Designing a nanobody against Trp repressor-binding protein from Lactobacillus

Target: MKKLIAHYSWSGTTKKAAQKLAKKEGADLLEITVPGHVYELGMRQVADLAISQLDNNEYPVIAHDQVPLVSYDQIIVAAPVWSGEPAVPAYSFLNANFPGFYNSMSKKPTITAFFEV

Starting nanobody, numbered sequentially along its chain: QVQLVESGGGLVQAGGSLRLSCAASGFTFRVNAMGWYRQAPGKQRELVAAIMAGGGADYADFVKGRFTISRGNAKNTVYLQMNSLSVEDTAVYYCATERIRLSRGKATEYWGQGTQVTVSS

In silico complex, binder last:
């Protein structure tokens, strides 16, 4: 079973958790970053921005290495929780690569969420 | 507010070609996958092609080499180049995108108004 952990970390906590989980599960790691210092803010300001972005469909541009995502059996998306939602960069990743209408065209990895502060 | 506006449809003879365009606004286009659907009269709407934000594309089985989906992120536009058209391709063609919200359990779907493609024999 081929596994990938795609992770976004704001404070470094999710990155540490993803690295630990990757060792436990024998998974590859994919780091998701946000160029442009978008979330270099205090926690309250990040939470307010996240709500606004979700309400206005304004997802951040993300960066990550190009890997053959469809070659994995499972992709774990790891991110902190902001205002009761996964951190917005996790949604950028999901919307970029795993839209719901894609299910009808090809087999896709199982997507599992893992959220940490 | 998400808006998708299709253009480029029309009447074409069998064996001919058309290029469809879809102008997008109201969301961060370059980080979203985009899709083309079609609906013929009396038929269910069906996926034709999808393109990921990174440029990877997938096609329905019936397309098999005749159509090409592409995107221009600088213009917030997705394209469908349609070659070797047949009467069976006659349909309204729709541009679409989806937004996944895990807390809601399903994607929100966004659609354009469609552009008619009519293939004459």
């Amino acid at each position: 079973m081929k596994k990938l952990i795609a992770h976004y970390s704001w404070s470094g906590t999710t990155k540490k958790a993803a690295q630990k989980l990757a060792k436990k599960e024998g998974a590859d790691l994919l780091e998701i970053t946000v160029p442009g210092h978008v979330y270099e803010l205090g926690m309250r300001q990040v939470a307010d921005l996240a709500i606004s972005q979700l309400d206005n469909n304004e997802y951040p541009v993300i960066a990550h290495d190009q890997v053959p995502l469809v070659s994995y059996d499972q992709i774990i998306v790891a991110a902190p929780v902001w205002s009761g939602e996964p951190a917005v960069p996790a949604y950028s990743f999901l919307n970029a690569n795993f839209p719901g209408f894609y299910n009808s065209m090809s087999k896709k990895p199982t997507i599992t969420a893992f959220f940490e502060v | 507010q998400v808006q998708l506006v299709e253009s480029g449809g029309g009447l074409v003879q069998a064996g001919g070609s058309l290029r469809l365009s879809c102008a997008a606004s109201g969301f961060t286009f370059r980080v979203n996958a985009m899709g083309w659907y079609r609906q013929a009269p009396g038929k269910q709407r069906e996926l034709v092609a999808a393109i990921m934000a990174g440029g990877g594309a997938d096609y329905a089985d019936f397309v098999k080499g005749r159509f090409t989906i592409s995107r221009g992120n600088a213009k917030n536009t997705v394209y469908l180049q349609m070659n070797s058209l047949s009467v069976e391709d006659t349909a309204v063609y729709y541009c679409a995108t989806e937004r996944i919200r895990l807390s809601r359990g399903k994607a929100t779907e966004y659609w354009g108004q469609g552009t008619q493609v009519t293939v004459s024999s």

All structures and binding outcomes here are computed, not measured.

1. Which way does predicted affinity move when the binder's Met34 goes to Phe and Thr97 to Tyr? Downward. Met34 in CDR1 and Thr97 in CDR3 only graze the target's Phe101, and the variant cannot be placed reliably on the target. The aromatic rings may be too bulky, though neither is tested alone. The starting nanobody remains the template, the best design so far, on which each step builds.

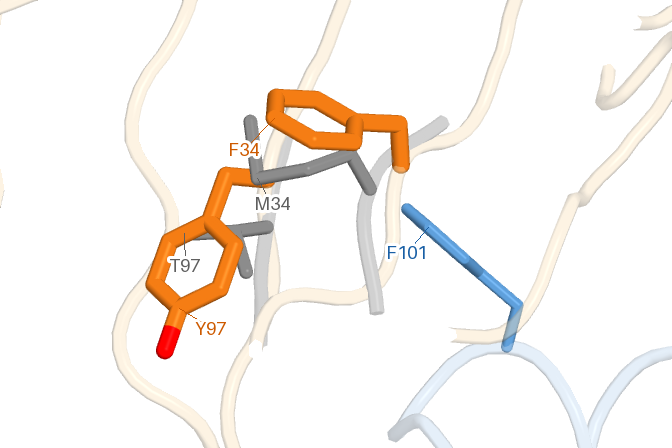
Met34 to Phe and Thr97 to Tyr beside target Phe101, with old side chains gray, new ones orange and target residues blue. The close-ups each come from a single predicted structure, whose polar contacts are dashed; some don't hold up in repeat predictions, and the text doesn't count them.

2. Are Ala50 to Leu and Ser103 to Asn expected to hurt the nanobody's binding? Yes, predicted binding suffers, and the template stays. Ala50 in CDR2 rests against the target's Phe101 and Tyr102, while Ser103 in CDR3 hydrogen-bonds to target Glu85. Leucine might crowd the rings or asparagine misplace the bond, but the variant gives no dependable structure to check.

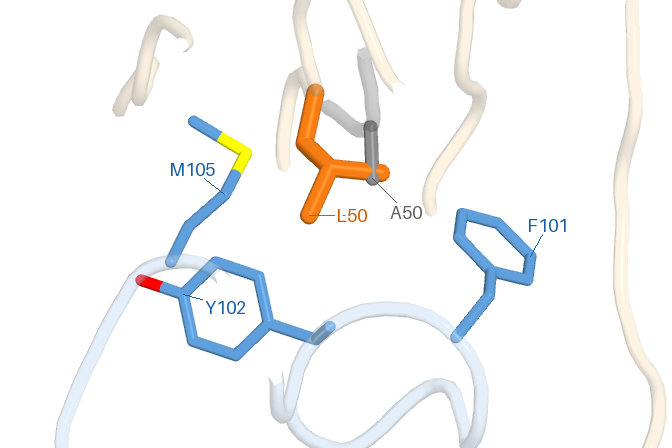
Ala50 to Leu near target Phe101, Tyr102 and Met105.

3. Are the binder replacements Thr28 to Arg and Ala53 to Gly predicted to strengthen or weaken binding? To weaken it, so both are dropped. Thr28 in CDR1 hydrogen-bonds to the target backbone at Asn57 and Tyr59, and Ala53 in CDR2 touches target Ala96 and pairs with its backbone. The variant's placement is uncertain. Glycine's flexibility or arginine's length could disturb these close contacts.

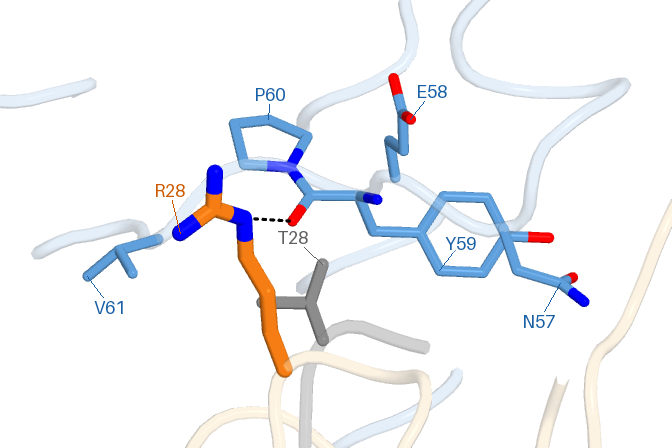
Thr28 to Arg beside the target stretch from Asn57 to Val61.

4. Does Ala33 to Pro in CDR1 make the modelled binder stick better? No, predicted binding is worse, and alanine stays. Ala33 makes a backbone hydrogen bond with the target's Asn95 and lies against its Pro99, whereas no convincing complex emerges with proline. Proline restricts the backbone and has no amide hydrogen, which probably conflicts with this arrangement.

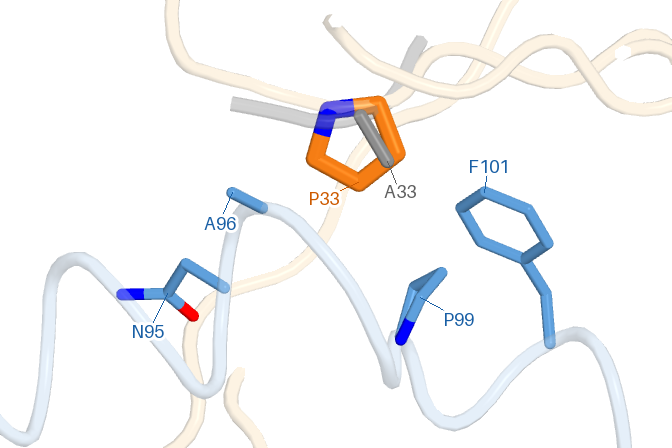
Ala33 to Pro near target Asn95, Ala96, Pro99 and Phe101.

5. In which direction do Val31 to Thr, Gly56 to Ile and Glu98 to Pro shift the binder's predicted affinity? Upward, and this becomes the template. In CDR3, Glu98 hydrogen-bonds to the target backbone at Gly100 and Phe101; Pro98 instead nestles against target Asn95, Phe98 and Phe101. Thr31 in CDR1 still meets target Val61 but lacks valine's backbone bond to Ala96, and Ile56 in CDR2 just brushes target Gln66. The binder's Ala33 and Met52 also reach Phe101, although its Thr28 loses its hydrogen bonds. Better nonpolar packing may explain the gain, but no single replacement can be credited.

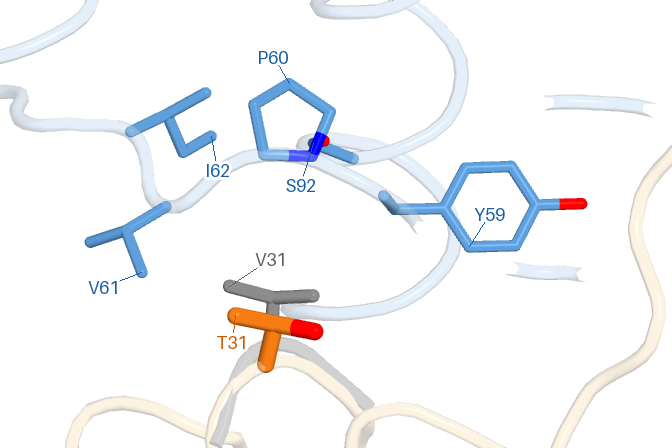
Val31 to Thr near target Tyr59, Pro60 and Val61.

6. Should Ala53 to Ser and Arg101 to Thr be expected to harm the nanobody's binding? Yes, it falls in the prediction, and neither is kept. Ser53 preserves alanine's contacts with target Ala96. Arg101 in CDR3 lies along the target's Leu54 and forms a salt bridge with its Glu85, while threonine merely skims target Tyr91. The binder's Leu102 and Ser103 lose hydrogen bonds too, so removing arginine seems the likelier cause.

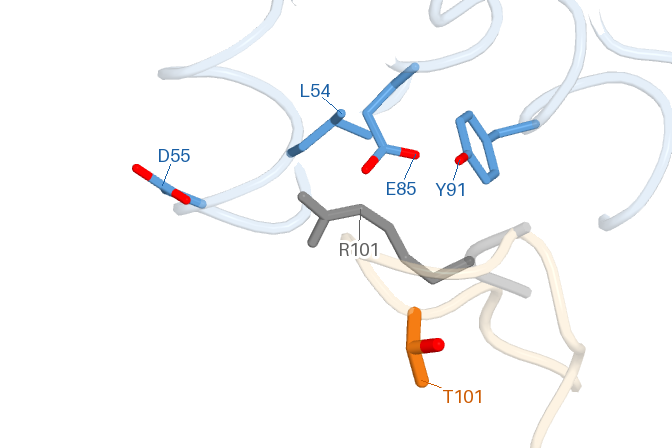
Arg101 to Thr among target Leu54, Asp55, Glu85 and Tyr91.

7. Is the binder's Thr31 to Met variant predicted to bind more strongly or more weakly? Neither; it comes out about the same, so threonine stays. Both side chains contact the target's Val61, suggesting some tolerance of size here. Elsewhere, binder Arg101 gains a salt bridge to target Asp55, and binder Tyr59 loses its backbone bond to target Lys107.

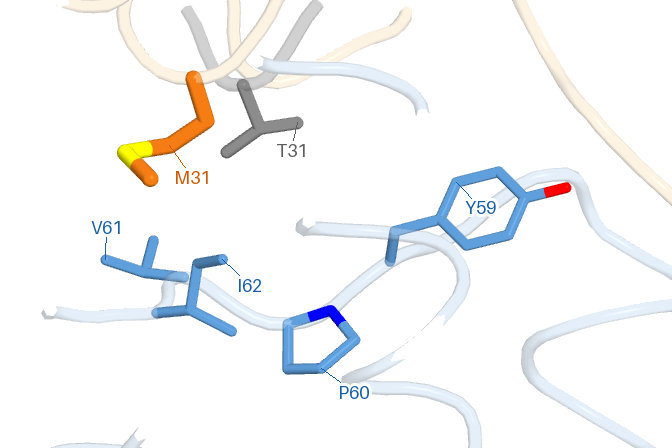
Thr31 to Met beside the target stretch from Tyr59 to Ile62.

8. Do Met52 to Leu and Glu109 to Trp improve the binder's computed grip? No, they worsen it, and the template stands. Met52 in CDR2 contacts the target's Asn97, Phe101 and Tyr102, but branched leucine misses Phe101. Trp109 in CDR3 reaches that ring while retaining glutamate's contact with target Phe98. Binder Pro98 parts from target Asn95 as CDR1 regains some contacts. These mixed changes do not clearly explain the decline.

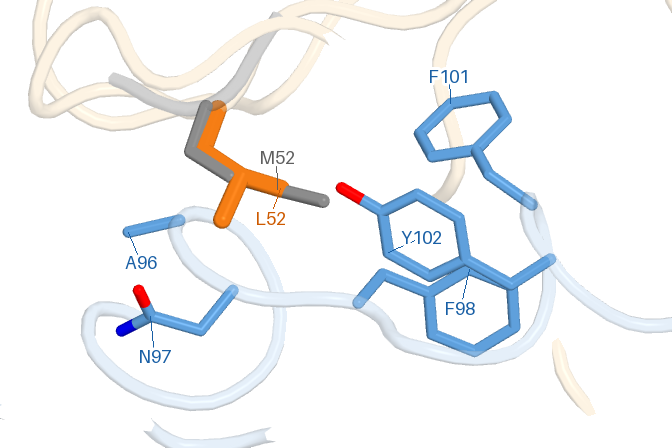
Met52 to Leu near target Asn97, Phe101 and Tyr102.

9. Where does predicted affinity go with the binder replacements Arg101 to Ser and Glu109 to Asp? Sharply downward, so both are discarded. No trustworthy pose results. Serine is probably too short to replace arginine against target Leu54 and has no charge to pair with Glu85, while aspartate may fall short of target Phe98. Their shares of the loss cannot be separated.

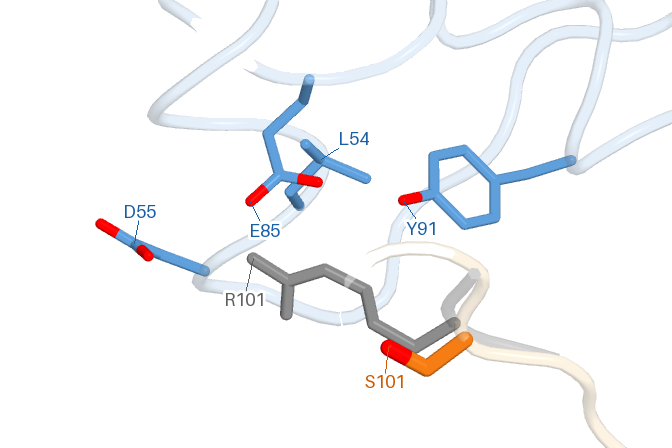
Arg101 to Ser among target Leu54, Asp55, Glu85 and Tyr91.

10. Would Asp58 to Tyr, Arg101 to Met and Tyr110 to Met hurt the nanobody's modelled binding? Yes, and the template is unchanged. In CDR2, Tyr58 keeps the contact with target Met105 and adds Val70, but forfeits aspartate's salt bridge to Lys107. Met101 gives up target Leu54 and Glu85 for a faint touch on Tyr91, and Met110 in CDR3 loses a marginal contact with target Asn57. The missing charge pairs plausibly outweigh the added packing.

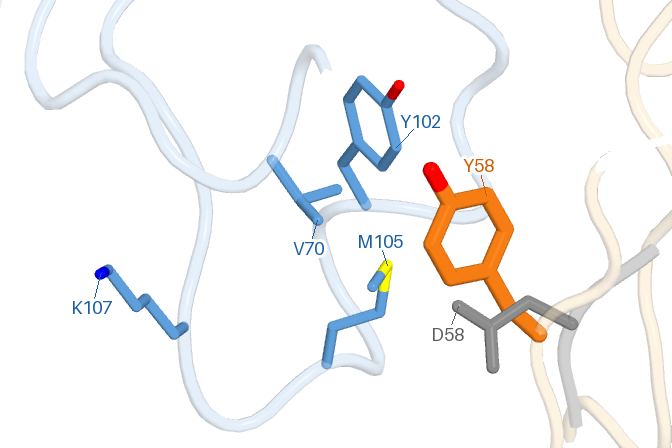
Asp58 to Tyr near target Val70, Tyr102, Met105 and Lys107.

11. Does Leu102 to Pro in CDR3 strengthen or weaken predicted binding? Neither; it stays about level, and leucine is retained. Leucine sits among the target's Pro86, Tyr91 and Leu94, with a backbone hydrogen bond to Tyr91. Proline keeps only the packing against Tyr91. The contacts do not explain why this costs so little.

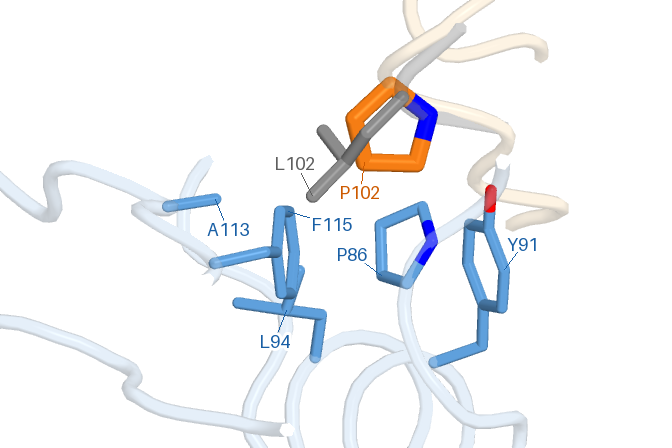
Leu102 to Pro near target Pro86, Tyr91 and Leu94.

12. Is the binder expected to hold on better with Ala33 to Gly and Glu109 to Ile? No, predicted binding is far worse, and neither carries forward. In the template, Ala33 pairs with the backbone of target Asn95 and touches Phe101, while Glu109 meets target Phe98. The variant has no reliable placement. Glycine may loosen CDR1, or branched isoleucine may sit badly in CDR3.

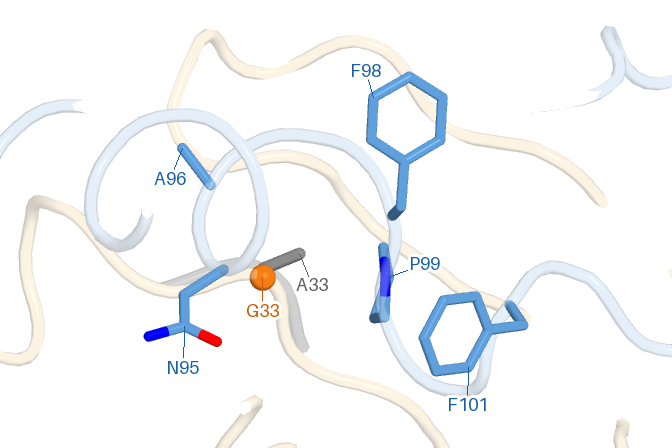
Ala33 to Gly near target Asn95, Phe98 and Phe101.

13. Which way do Met52 to Ser and Ala107 to Pro move the binder's predicted affinity? Strongly upward, giving a new template in a shifted pose. Ser52 leaves methionine's aromatic partners, hydrogen-bonds to the backbone of target Ala96 and fits against Ala96, Asn97 and Pro99. Pro107 in CDR3 meets target Tyr102, where alanine has no lasting contact. The binder's Phe27 and Thr28 engage target Asn57, and its Thr31 bonds to the backbone of target Tyr59. Meanwhile binder Ala33 and Tyr37 leave target Phe101, and Ala33 loses its bond to Asn95. A small polar side chain and a stiffer loop may together favor the new fit.

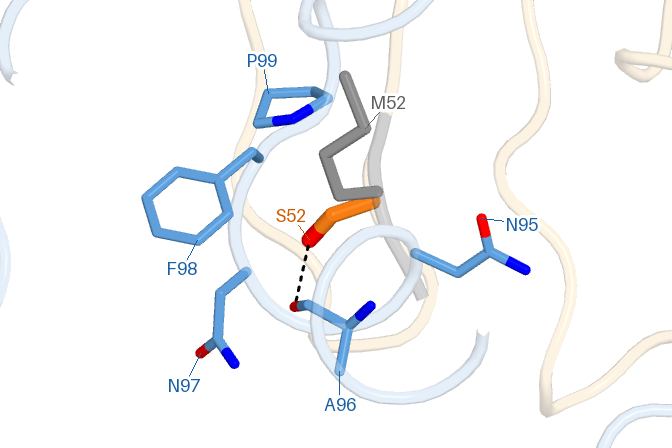
Met52 to Ser beside target Asn95 through Pro99, with the old binder laid onto the new pose.

14. On this template, is the binder's Ala33 to Pro expected to hurt binding? No, it is predicted to help, and it joins the template. Alanine now scarcely reaches the target's Asn95, whereas proline presses against both Asn95 and Tyr102. Binder Thr28 adds bonds to the target backbone, although binder Asp58 loses its salt bridge to target Lys107. The same replacement lowers predicted binding in step 4, where position 33 has a backbone hydrogen bond to protect. With that bond gone, the ring can apparently add packing at little cost.

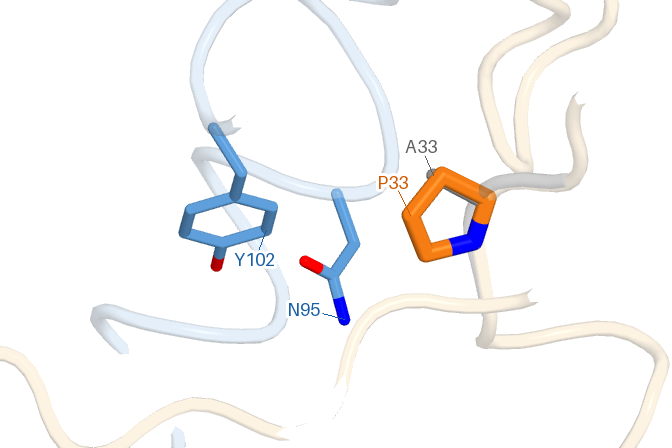
Ala33 to Pro beside target Asn95 and Tyr102.

15. Is Ala50 to Tyr in CDR2 predicted to tighten or loosen binding? Neither to any clear degree, so alanine stays. Both residues lie against the target's Pro99, and the larger ring finds no new partner. Binder Thr28 loses some contacts with target Asn57, Glu58 and Tyr59, without an evident penalty.

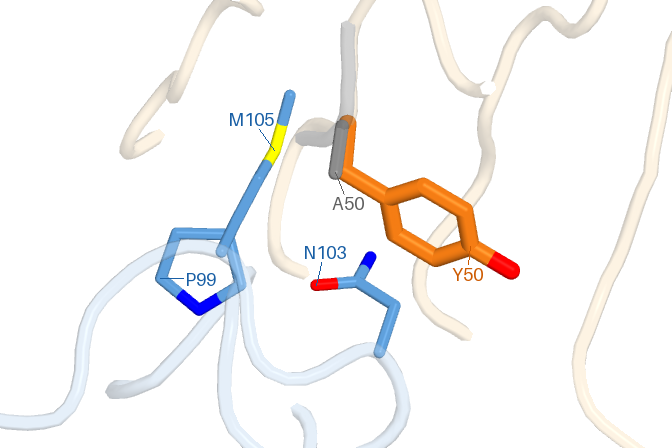
Ala50 to Tyr near target Pro99, Asn103 and Met105.

16. Do Ser52 to Gly and Pro98 to Val make the modelled binder stick better? No, predicted binding is much worse, and the template holds. Gly52 has no hydroxyl for the backbone of target Ala96 and only skims that region. Val98 preserves proline's backbone bond to target Asn57 and its contact with Tyr102. Despite gains elsewhere, the binder's Phe27 and Thr28 lose contacts. Losing serine is the more visible explanation, though a looser CDR3 could contribute.

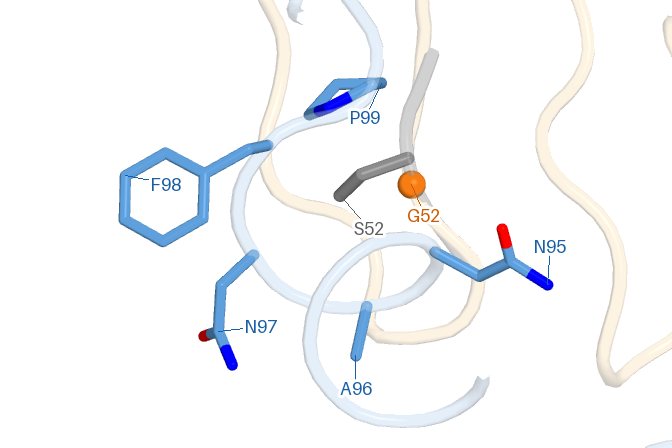
Ser52 to Gly beside target Asn95 through Pro99.

17. How does the binder's predicted affinity shift with Ser52 to Asn, Ile56 to Tyr and Leu102 to Ile? Steeply downward, so none is adopted. Asn52 still bonds to the backbone of target Ala96 but loses serine's packing. Tyr56 makes no stable contact, where isoleucine covers target Asn97 and Pro99. Ile102 keeps its backbone bonds but no longer reaches target Leu94. Close fit therefore seems to matter alongside hydrogen bonding, although no replacement is isolated.

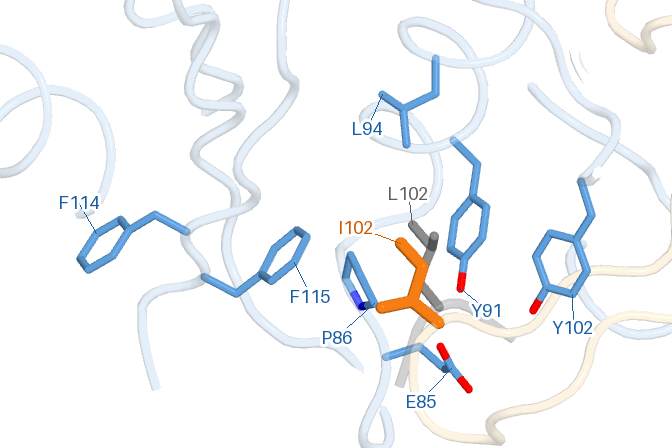
Leu102 to Ile among target Glu85, Pro86, Tyr91 and Leu94.

18. Does Arg30 to Leu in CDR1 damage computed binding? No, it is essentially neutral, and arginine is kept. Either side chain makes only glancing contact with the target's Val61, which probably explains why exchanging a charge for a nonpolar group matters little.

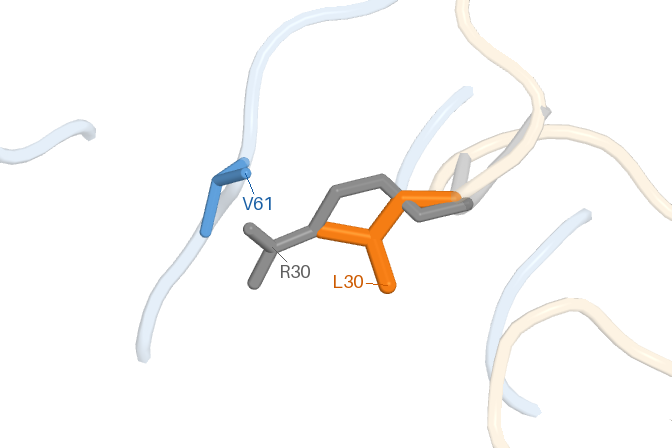
Arg30 to Leu beside target Val61.

The best design overall is the template from step 14, predicted to bind far better than the starting nanobody and with a confidently modelled interface. It carries Val31 to Thr, Ala33 to Pro, Met52 to Ser, Gly56 to Ile, Glu98 to Pro and Ala107 to Pro.

Final sequence: QVQLVESGGGLVQAGGSLRLSCAASGFTFRTNPMGWYRQAPGKQRELVAAISAGGIADYADFVKGRFTISRGNAKNTVYLQMNSLSVEDTAVYYCATPRIRLSRGKPTEYWGQGTQVTVSS

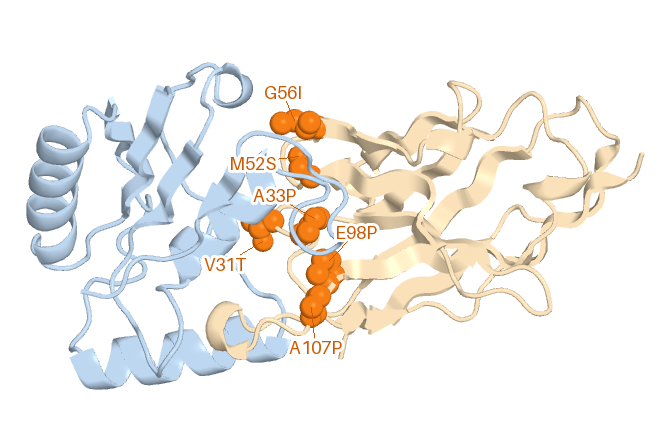
The whole final complex, with the target pale blue, the binder pale orange and side chains that differ from the start as orange spheres.

The predictions favor a binder that fits closely around the target's stretch from Asn95 to Tyr102. In CDR2, that means a small hydrogen-bond donor, Ser52, at the backbone of target Ala96, and an aliphatic Ile56 over target Asn97 and Pro99. The binder's Pro33, Pro98, Ile100 and Pro107 supply nonpolar surfaces for target Tyr102, though proline at 33 is favored only in the shifted pose. In CDR1, Thr28, Thr31 and Asn32 offer short polar side chains to the target backbone at Asn57 and Tyr59.

In CDR3, the predictions favor a long, positive Arg101, which lies along target Leu54 and pairs with Asp55 and Glu85. Beside it, the binder's nonpolar Leu102 meets target Pro86, Tyr91 and Leu94, and its Ser103 hydrogen-bonds to target Glu85. Binder positions 30, 31, 50 and 102 each tolerate the one replacement tried there alone. The predictions disfavor every variant that removes binder Arg101, changes Glu109 or replaces Ser52, as well as those putting glycine at 33 or 53 or aromatic rings at 34 and 97. Each of those replacements comes with others, so they are changes to treat with caution, and their individual costs remain unknown.